Researcher: What is the starting design, and how does it sit on its target?
The target is nitrogen regulatory protein P-II from Nitrosopumilales: MKKIEAVIQSVREDDVVEALCKMKLGGFSISEGRGCGGSSKDFTNIETVCTVVEDSNVNKVVAAIVEAAHMSTSGDGKIFVSPVENVTDISTKEQGGKYL
The binder is a 125-residue nanobody: QVQLQESGGGLVQAGGSLRLSCAASGRTSSIYEMGWFRKAPGKEREFVAAIYLVLGDTYYADSVKGRFAFSRDNAKNTVYLQMNSLKPEDTAVYYCVANGIDGDSPSVREGPDYWGQGTQVTVSS

Computed backbone of the complex, before any changes:
Amino acid sequence: MKKIEAVIQSVREDDVVEALCKMKLGGFSISEGRGCGGSSKDFTNIETVCTVVEDSNVNKVVAAIVEAAHMSTSGDGKIFVSPVENVTDISTKEQGGKYL
Amino acid sequence: QVQLQESGGGLVQAGGSLRLSCAASGRTSSIYEMGWFRKAPGKEREFVAAIYLVLGDTYYADSVKGRFAFSRDNAKNTVYLQMNSLKPEDTAVYYCVANGIDGDSPSVREGPDYWGQGTQVTVSS
Repeated sequence: MKKIEAVIQSVREDDVVEALCKMKLGGFSISEGRGCGGSSKDFTNIETVCTVVEDSNVNKVVAAIVEAAHMSTSGDGKIFVSPVENVTDISTKEQGGKYL
Repeated sequence: QVQLQESGGGLVQAGGSLRLSCAASGRTSSIYEMGWFRKAPGKEREFVAAIYLVLGDTYYADSVKGRFAFSRDNAKNTVYLQMNSLKPEDTAVYYCVANGIDGDSPSVREGPDYWGQGTQVTVSS
């Protein structure tokens, strides 16, 4: 399993949400914030989208987010992919990737 | 839609090397995996190699493992297959293949969404 954390510009939220909803993921979360980077000195409105997926889906999910969030600017964002050792469902107390 | 254009095929002596290229055009941001199939005379099409475009993982058919190497140039939407230590049995039409975010297949090996026109590779003894 991998965790996908996508930092995107807020104006792309609806397109990213639509793309992820079509993929029938177990779920994802969105957090709002501000950020800056590169040569820009201005803070911009950003959002962080977080989801955990099976390894076989990582490439497809990241590609879907990139296509939905891309604006050909240096501030479009970044996607971080990290391993997940375990997932526990709070409601059922069950473990494993099928509860995502 | 996505279009795939192969190049780099040709005639080469056994033990030689050849580099195939595949350039993608159209809705290229929607593809996440590219690869190669080949069709030899009298045989079924067979999977050769693939690369996942996000994480960069590669995988190969056993018959080419250790001899073929995949690489890419994401800035040009192009992947390359370096074919070394070529054998006469590598003679085939090589097809570039890809999978996109709208397709249902988990990998190009299990079913590509897009196919190129093919390029002939001939390995003489």

Modeller: Every structure and effect here is predicted, and no measured binding data are involved. Numbering runs sequentially along each chain, without an antibody scheme.

The nanobody's loops gather around a target helix. In CDR1, Arg27 forms a salt bridge with the target's Glu67, Ser29 hydrogen-bonds to that glutamate, and Tyr32 rests against the target's Asn59 and Lys60. In CDR2, Tyr52 lies against Asn59, while Val54 and Leu55 make backbone hydrogen bonds to it and touch the target's Val62 and Val58 respectively. In CDR3, Ile101 covers the target's Ala63 and Ala64, and Gly103 makes a backbone hydrogen bond to Lys60.

Each variant is compared with the baseline, the best design up to that point.

Researcher: Would I regret ordering Y32N, Y52D and I101R together?

Modeller: Probably, since predicted binding gets much worse. The variant has no reliable placement on the target. It trades the aromatic rings beside the target's Asn59 for short polar groups and puts a charge where Ile101 covered two alanines. Lost nonpolar contact is a plausible cause.

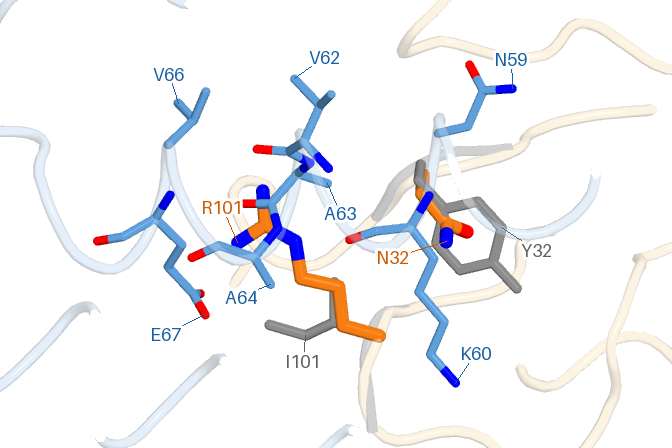
I101R and Y32N, with the variant laid onto the earlier pose near target Asn59, Lys60, Ala63 and Ala64; old side chains are gray, new ones orange and target residues blue. The close-ups each come from a single predicted structure, whose polar contacts are dashed; the text follows the consensus of the predictions, so the two can differ.

Researcher: Tell me what S29R with P106D does to affinity.

Modeller: It raises predicted affinity, and this becomes the baseline. Arg29 replaces serine's hydrogen bond to the target's Glu67 with a salt bridge, while the binder's Arg27 loses its own. Asp106 only grazes the target, where proline had no steady contact. The binder's Tyr32 and Val54 also gain contact with Ala63, and Ser105 a backbone hydrogen bond to Lys60, although Tyr32 and Val54 loosen from Asn59. The charge pairing may help, but neither mutation is isolated.

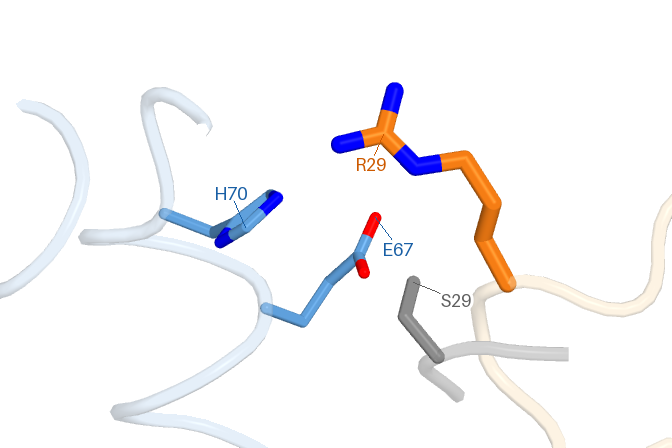
S29R with target Glu67 and His70.

Researcher: Would a G100S and D106T variant bind less well than that baseline?

Modeller: No, it is predicted to bind better, and both mutations carry forward. Ser100 just brushes the target's Lys60, as glycine did. Thr106 settles against the target's Ser56 and Asn57, which aspartate only skimmed. A small, uncharged side chain may fit that polar edge more closely.

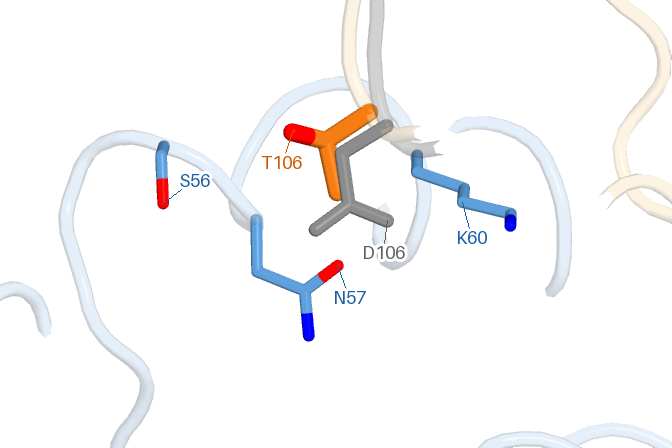
D106T with target Ser56, Asn57 and Lys60.

Researcher: Do Y32T and V54I make it a better binder?

Modeller: No, a far worse one in the prediction, with no dependable pose. Threonine probably cannot span the target's Asn59, Lys60 and Ala63 as Tyr32 does, and isoleucine alters the fit where Val54 meets Ala63. Either could be responsible.

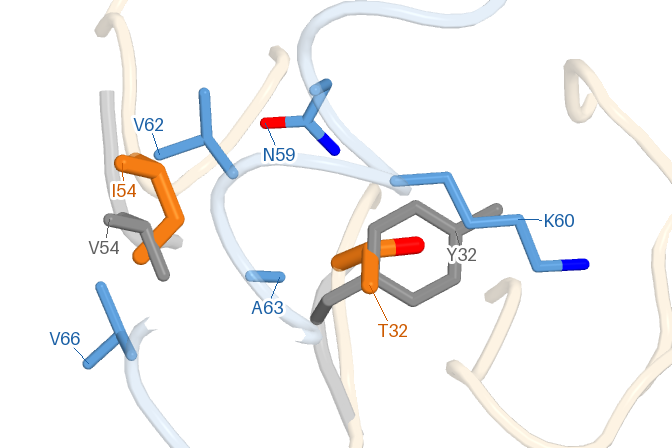
Y32T and V54I near target Asn59, Lys60, Val62 and Ala63.

Researcher: What do R29N, D57N and D104V do to affinity?

Modeller: They lower the computed affinity. Asn29 still touches the target's Glu67 but cannot form a salt bridge. The binder's Asn57 gives up the hydrogen bond that aspartate makes to the target's Asn59 in the baseline, and Val104 stays marginal beside Lys60. The lost polar interactions may explain the drop.

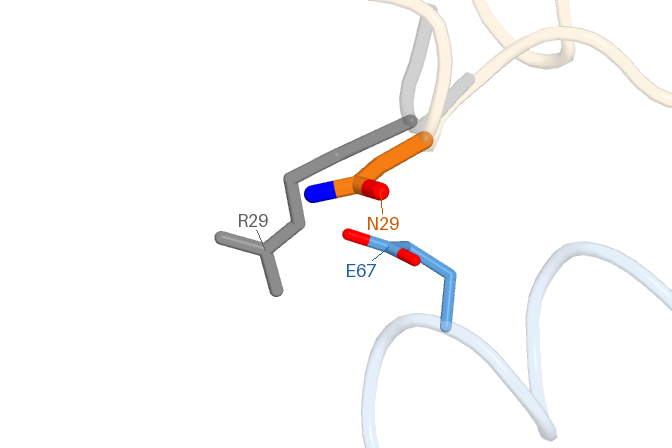
R29N with target Glu67.

Researcher: Does Y52S with S105Q help or hurt?

Modeller: Neither: predicted binding is about the same, so the baseline stays. Ser52 keeps contact with the target's Asn59 and adds a hydrogen bond, as do the binder's Glu33 and Tyr59. Meanwhile, Asp57 loses its bond to that residue, and Leu55 slips off Asn59 and Val62. Gln105 retains the backbone bond to the target's Lys60. Gains and losses seem to cancel.

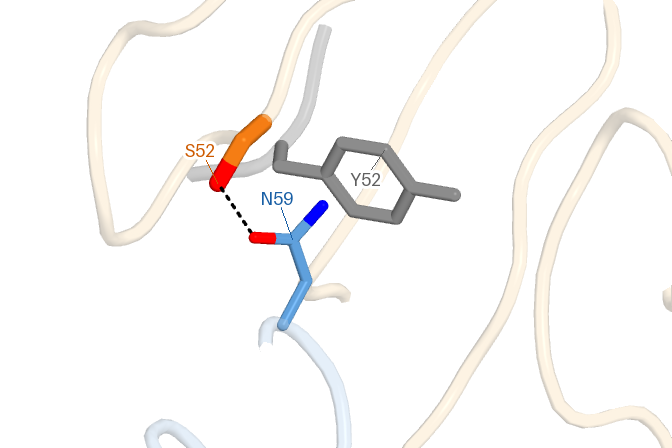
Y52S with target Asn59.

Researcher: Is Y32F with Y52L something I'd regret ordering?

Modeller: Probably, because modelled binding falls sharply. Both new side chains keep their tyrosines' target partners, though each lacks the hydroxyl. The binder's Leu55 leaves the target's Val62, and Asp57 loses its bond to Asn59. Those losses also appeared with Y52S and S105Q without harm, so the contacts don't explain this fall.

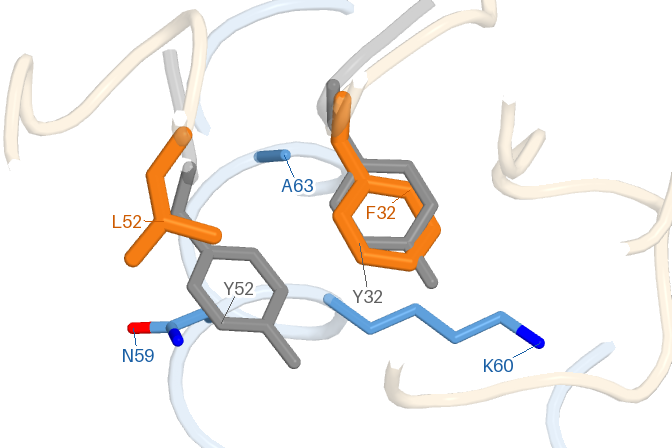
Y32F and Y52L with target Asn59, Lys60 and Ala63.

Researcher: Tell me what Y32D with V54I does to affinity.

Modeller: It lowers predicted affinity greatly, leaving no convincing pose. Aspartate might look like a partner for the target's Lys60, but it removes the broad ring that lies along the helix. With Ile54 again replacing the valine at Ala63, the blame cannot be divided.

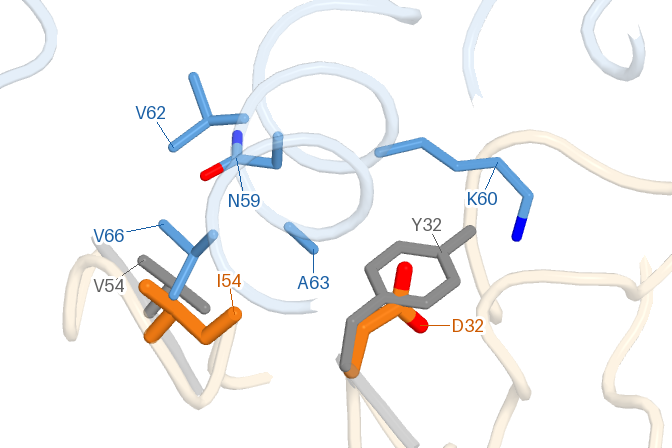
Y32D and V54I near target Asn59, Lys60, Val62 and Ala63.

Researcher: Would V54I, L55V and D57T bind less well than the baseline?

Modeller: Yes, far less well, according to the prediction. Ile54 keeps the target's Ala63 and extends to Val66. However, Val55 loses leucine's contact with Val62 and scarcely reaches Asn59, and Thr57 has no steady contact in place of aspartate's hydrogen bond. The shorter side chain at 55 may leave the helix poorly covered.

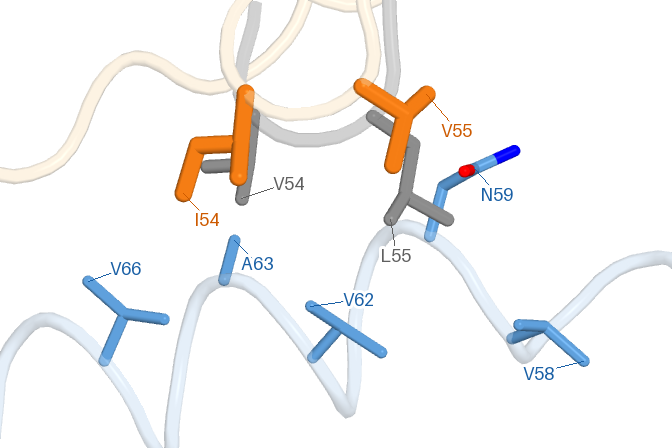
V54I and L55V with target Val58, Asn59, Val62, Ala63 and Val66.

Researcher: Do G103N and D104H make a better binder?

Modeller: No, a worse one is predicted. Asn103 keeps the backbone hydrogen bond to the target's Lys60, and His104 is as peripheral as aspartate was. The contacts don't account for it. Possibly CDR3 needs glycine's conformational freedom, or misses a negative charge near the lysine.

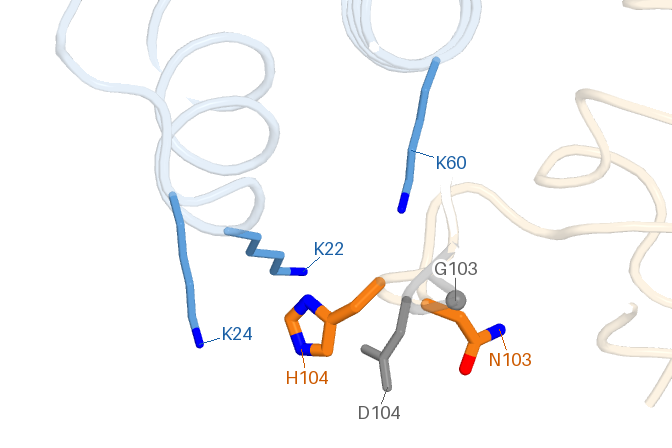
G103N and D104H with target Lys22, Lys24 and Lys60.

Researcher: What do Y32W, G103H and T106I do to affinity?

Modeller: They lower predicted affinity steeply. Trp32 keeps the target's Asn59 and Lys60 but loses Ala63, His103 loses the backbone bond to Lys60, and Ile106 leaves the target's Ser56 and Asn57. The binder's Arg27 regains its salt bridge, but the CDR2 contacts from Leu55 and Asp57 thin out. The added bulk may disturb how the loops sit.

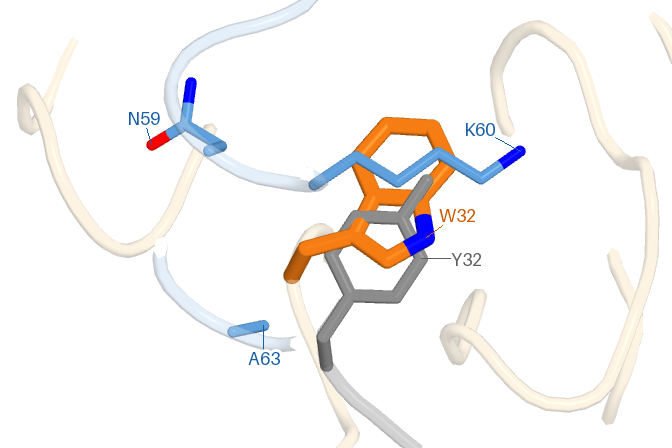
Y32W with target Asn59, Lys60 and Ala63.

Researcher: Does L55I with G103S help or hurt?

Modeller: It hurts badly in the model. Ile55 touches the target's Asn59 but no longer Val62, and the binder's Asp57 loses its hydrogen bond. Ser103 preserves the backbone bond to Lys60. Branching close to the backbone at 55, or the loss of glycine, may matter, but these modest contact changes don't explain so large a drop.

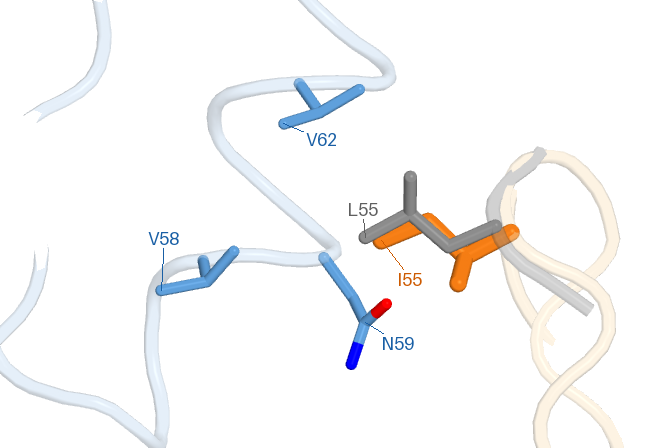
L55I with target Val58, Asn59 and Val62.

Researcher: Would I regret ordering L55Y, I101V and D104I?

Modeller: Probably, as predicted binding is much weaker and the pose uncertain. A rigid ring replaces the leucine against the target's Asn59 and Val62, valine offers less surface to Ala63 and Ala64, and the charge near Lys60 disappears. Any of these could contribute.

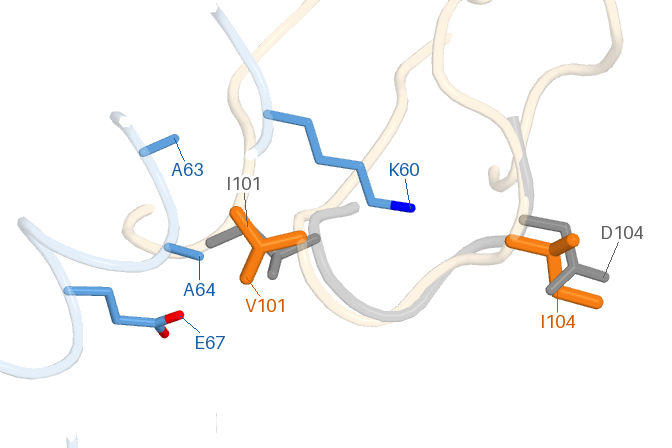
I101V and D104I near target Lys60, Ala63, Ala64 and Glu67.

Researcher: Tell me what L55F, S100I and G103R do to affinity.

Modeller: They cut predicted affinity heavily, and the binder finds no trustworthy placement. Phe55 again puts a ring where leucine meets the target's Asn59 and Val62. Ile100 and Arg103 add bulk near the target's Lys60, and arginine brings a like charge. Crowding or repulsion is plausible.

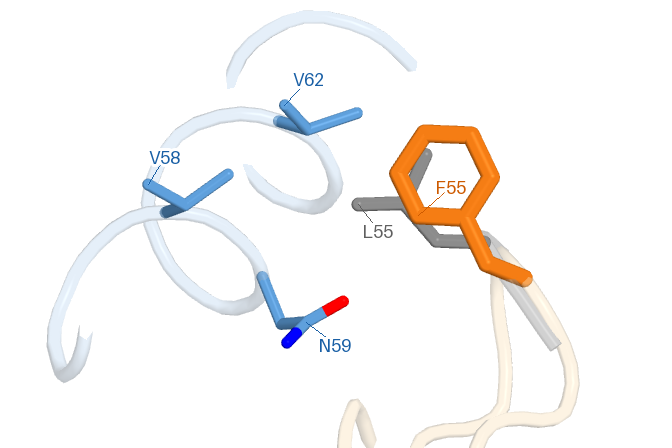
L55F near target Val58, Asn59 and Val62.

Researcher: Would Y52F with L55V bind less well than the baseline?

Modeller: Yes, it is expected to. Phe52 lies against the target's Asn59 as tyrosine did, but Val55 makes only glancing contact with Asn59 and Val62, and the binder's Asp57 loses its hydrogen bond. Valine again looks too short, although the missing hydroxyl at 52 could also count.

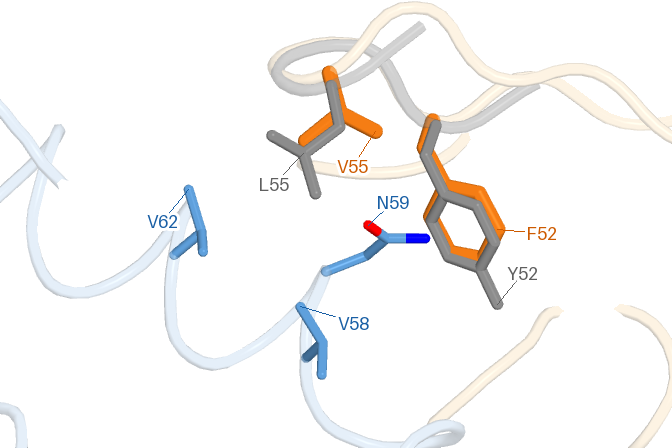
L55V and Y52F with target Val58, Asn59 and Val62.

Researcher: Do R29Y and Y52T make it a better binder?

Modeller: No, the prediction is a worse one. Tyr29 rests on the target's Glu67 without arginine's salt bridge. Thr52 touches Asn59 but lacks the hydrogen bond serine made there. The binder's Leu55 shifts from Val62 to Val58 and gains a backbone bond to Asn59, while Asp57 loses its bond. The missing positive charge is a likely contributor.

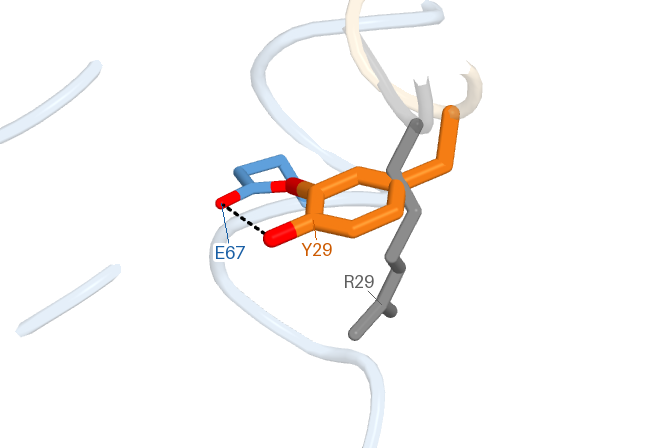
R29Y with target Glu67, the old binder laid onto the new pose.

Researcher: What do R29H and G103D do to affinity?

Modeller: They lower the modelled affinity. Histidine, shorter and mostly neutral, touches the target's Glu67 with no salt bridge. Asp103 keeps the backbone bond to Lys60 but forms no charge pair with it, and the binder's Asp57 again lets go of Asn59. This fits a preference for arginine at 29 and glycine at 103, without separating them.

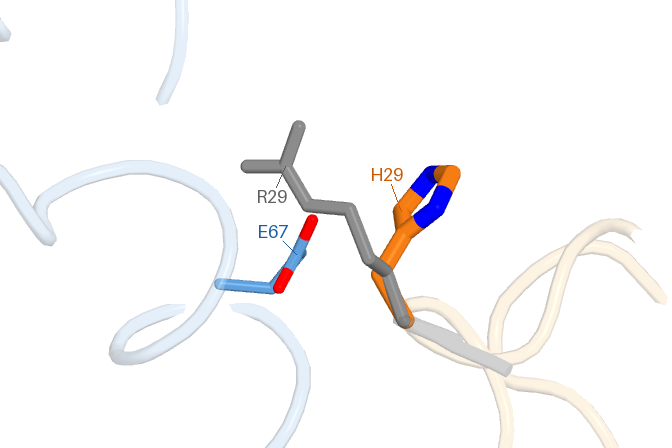
R29H with target Glu67.

Researcher: Does G103P with S105F help or hurt?

Modeller: It hurts predicted binding severely, and no credible pose emerges. Both binder positions make backbone hydrogen bonds to the target's Lys60 in the baseline. Proline restricts the backbone and phenylalanine adds a large ring, so the loop may no longer present those bonds.

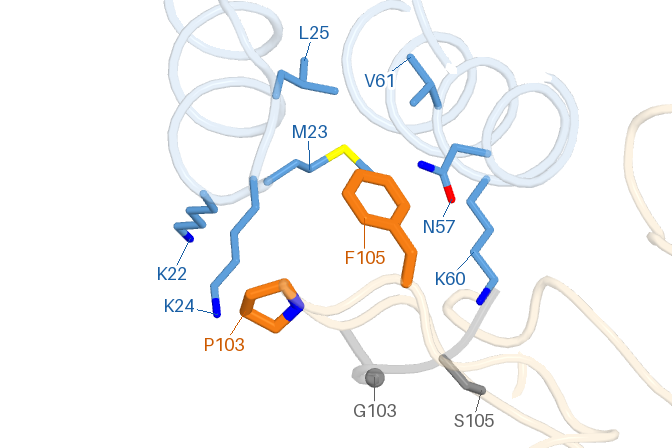
S105F and G103P near target Lys22, Lys24, Asn57 and Lys60.

Researcher: Are V54Y, L55M and T106D something I'd regret ordering?

Modeller: No, they improve predicted binding and become the baseline. Val54 touched only the target's Ala63, whereas Tyr54 spreads across Asn59, Val62, Ala63 and Val66. Met55 leaves Val62 and reaches the target's Val58 and Val81 while staying on Asn59. Both make backbone hydrogen bonds to Asn59.

In CDR1, Arg27 regains its salt bridge to Glu67 and Arg29 reaches Val66. Against that, the binder's Asp106 has no steady contact, Tyr32 leaves Ala63, and Asp57 and Ser105 lose their hydrogen bonds. A broad ring beside a flexible chain probably covers the nonpolar patch better, though no mutation can take the credit alone.

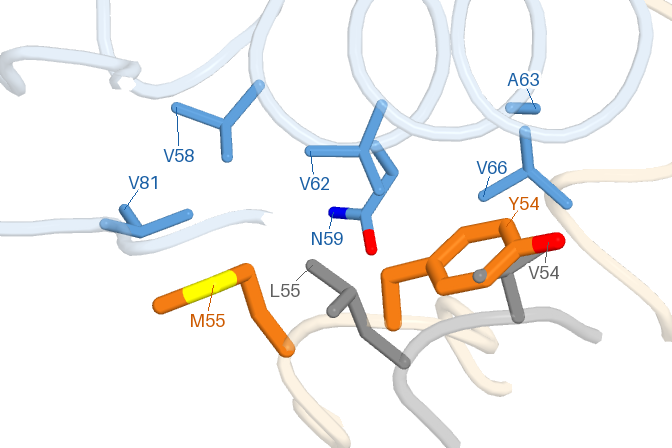
V54Y and L55M with target Val58, Asn59, Val62, Ala63, Val66 and Val81.

Researcher: Which design is best overall?

Modeller: That one. It carries S29R, V54Y, L55M, G100S and P106D relative to the start and is predicted to bind far better, with a confidently modelled interface.
Its sequence is: QVQLQESGGGLVQAGGSLRLSCAASGRTRSIYEMGWFRKAPGKEREFVAAIYLYMGDTYYADSVKGRFAFSRDNAKNTVYLQMNSLKPEDTAVYYCVANSIDGDSDSVREGPDYWGQGTQVTVSS

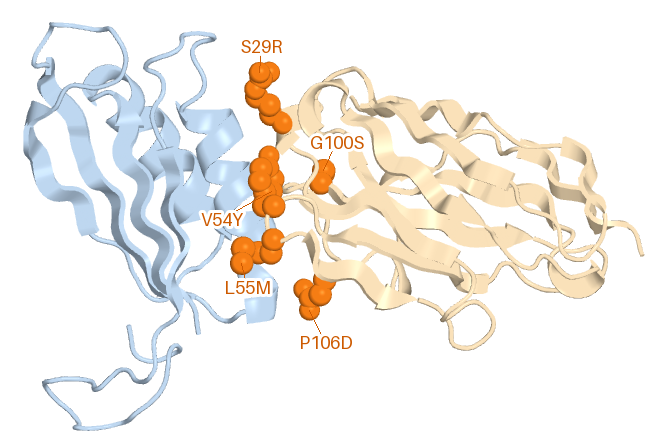
The whole final complex, with the target pale blue, the binder pale orange and side chains that differ from the start as orange spheres.

Researcher: So what does this target want from a binder?

Modeller: The predictions favor close coverage of its helix, with positive charge near Glu67. Arginines suit binder positions 27 and 29. In the final model, Arg27 holds the salt bridge, while Arg29 lies against the target's Val66, Glu67 and His70 and hydrogen-bonds to the histidine.

The target's valines and alanines favor the binder's broad Tyr54, flexible Met55 and nonpolar Ile101. The target's Asn59 and Lys60 take backbone hydrogen bonds from positions 54, 55 and 103, with the binder's Tyr32 lying against both. Tyr52 also meets Asn59, though a hydrogen-bonding serine was tolerated there in one variant. Neither the binder's Asp57 hydrogen bond nor a contact at 106 appears essential.

The predictions argue against replacing Tyr32, Ile101 or Gly103, removing the charge at 29, using isoleucine at 54, or putting valine, isoleucine or an aromatic ring at 55. Every such variant fared worse, but each carried other mutations too, so these preferences are inferred from combinations.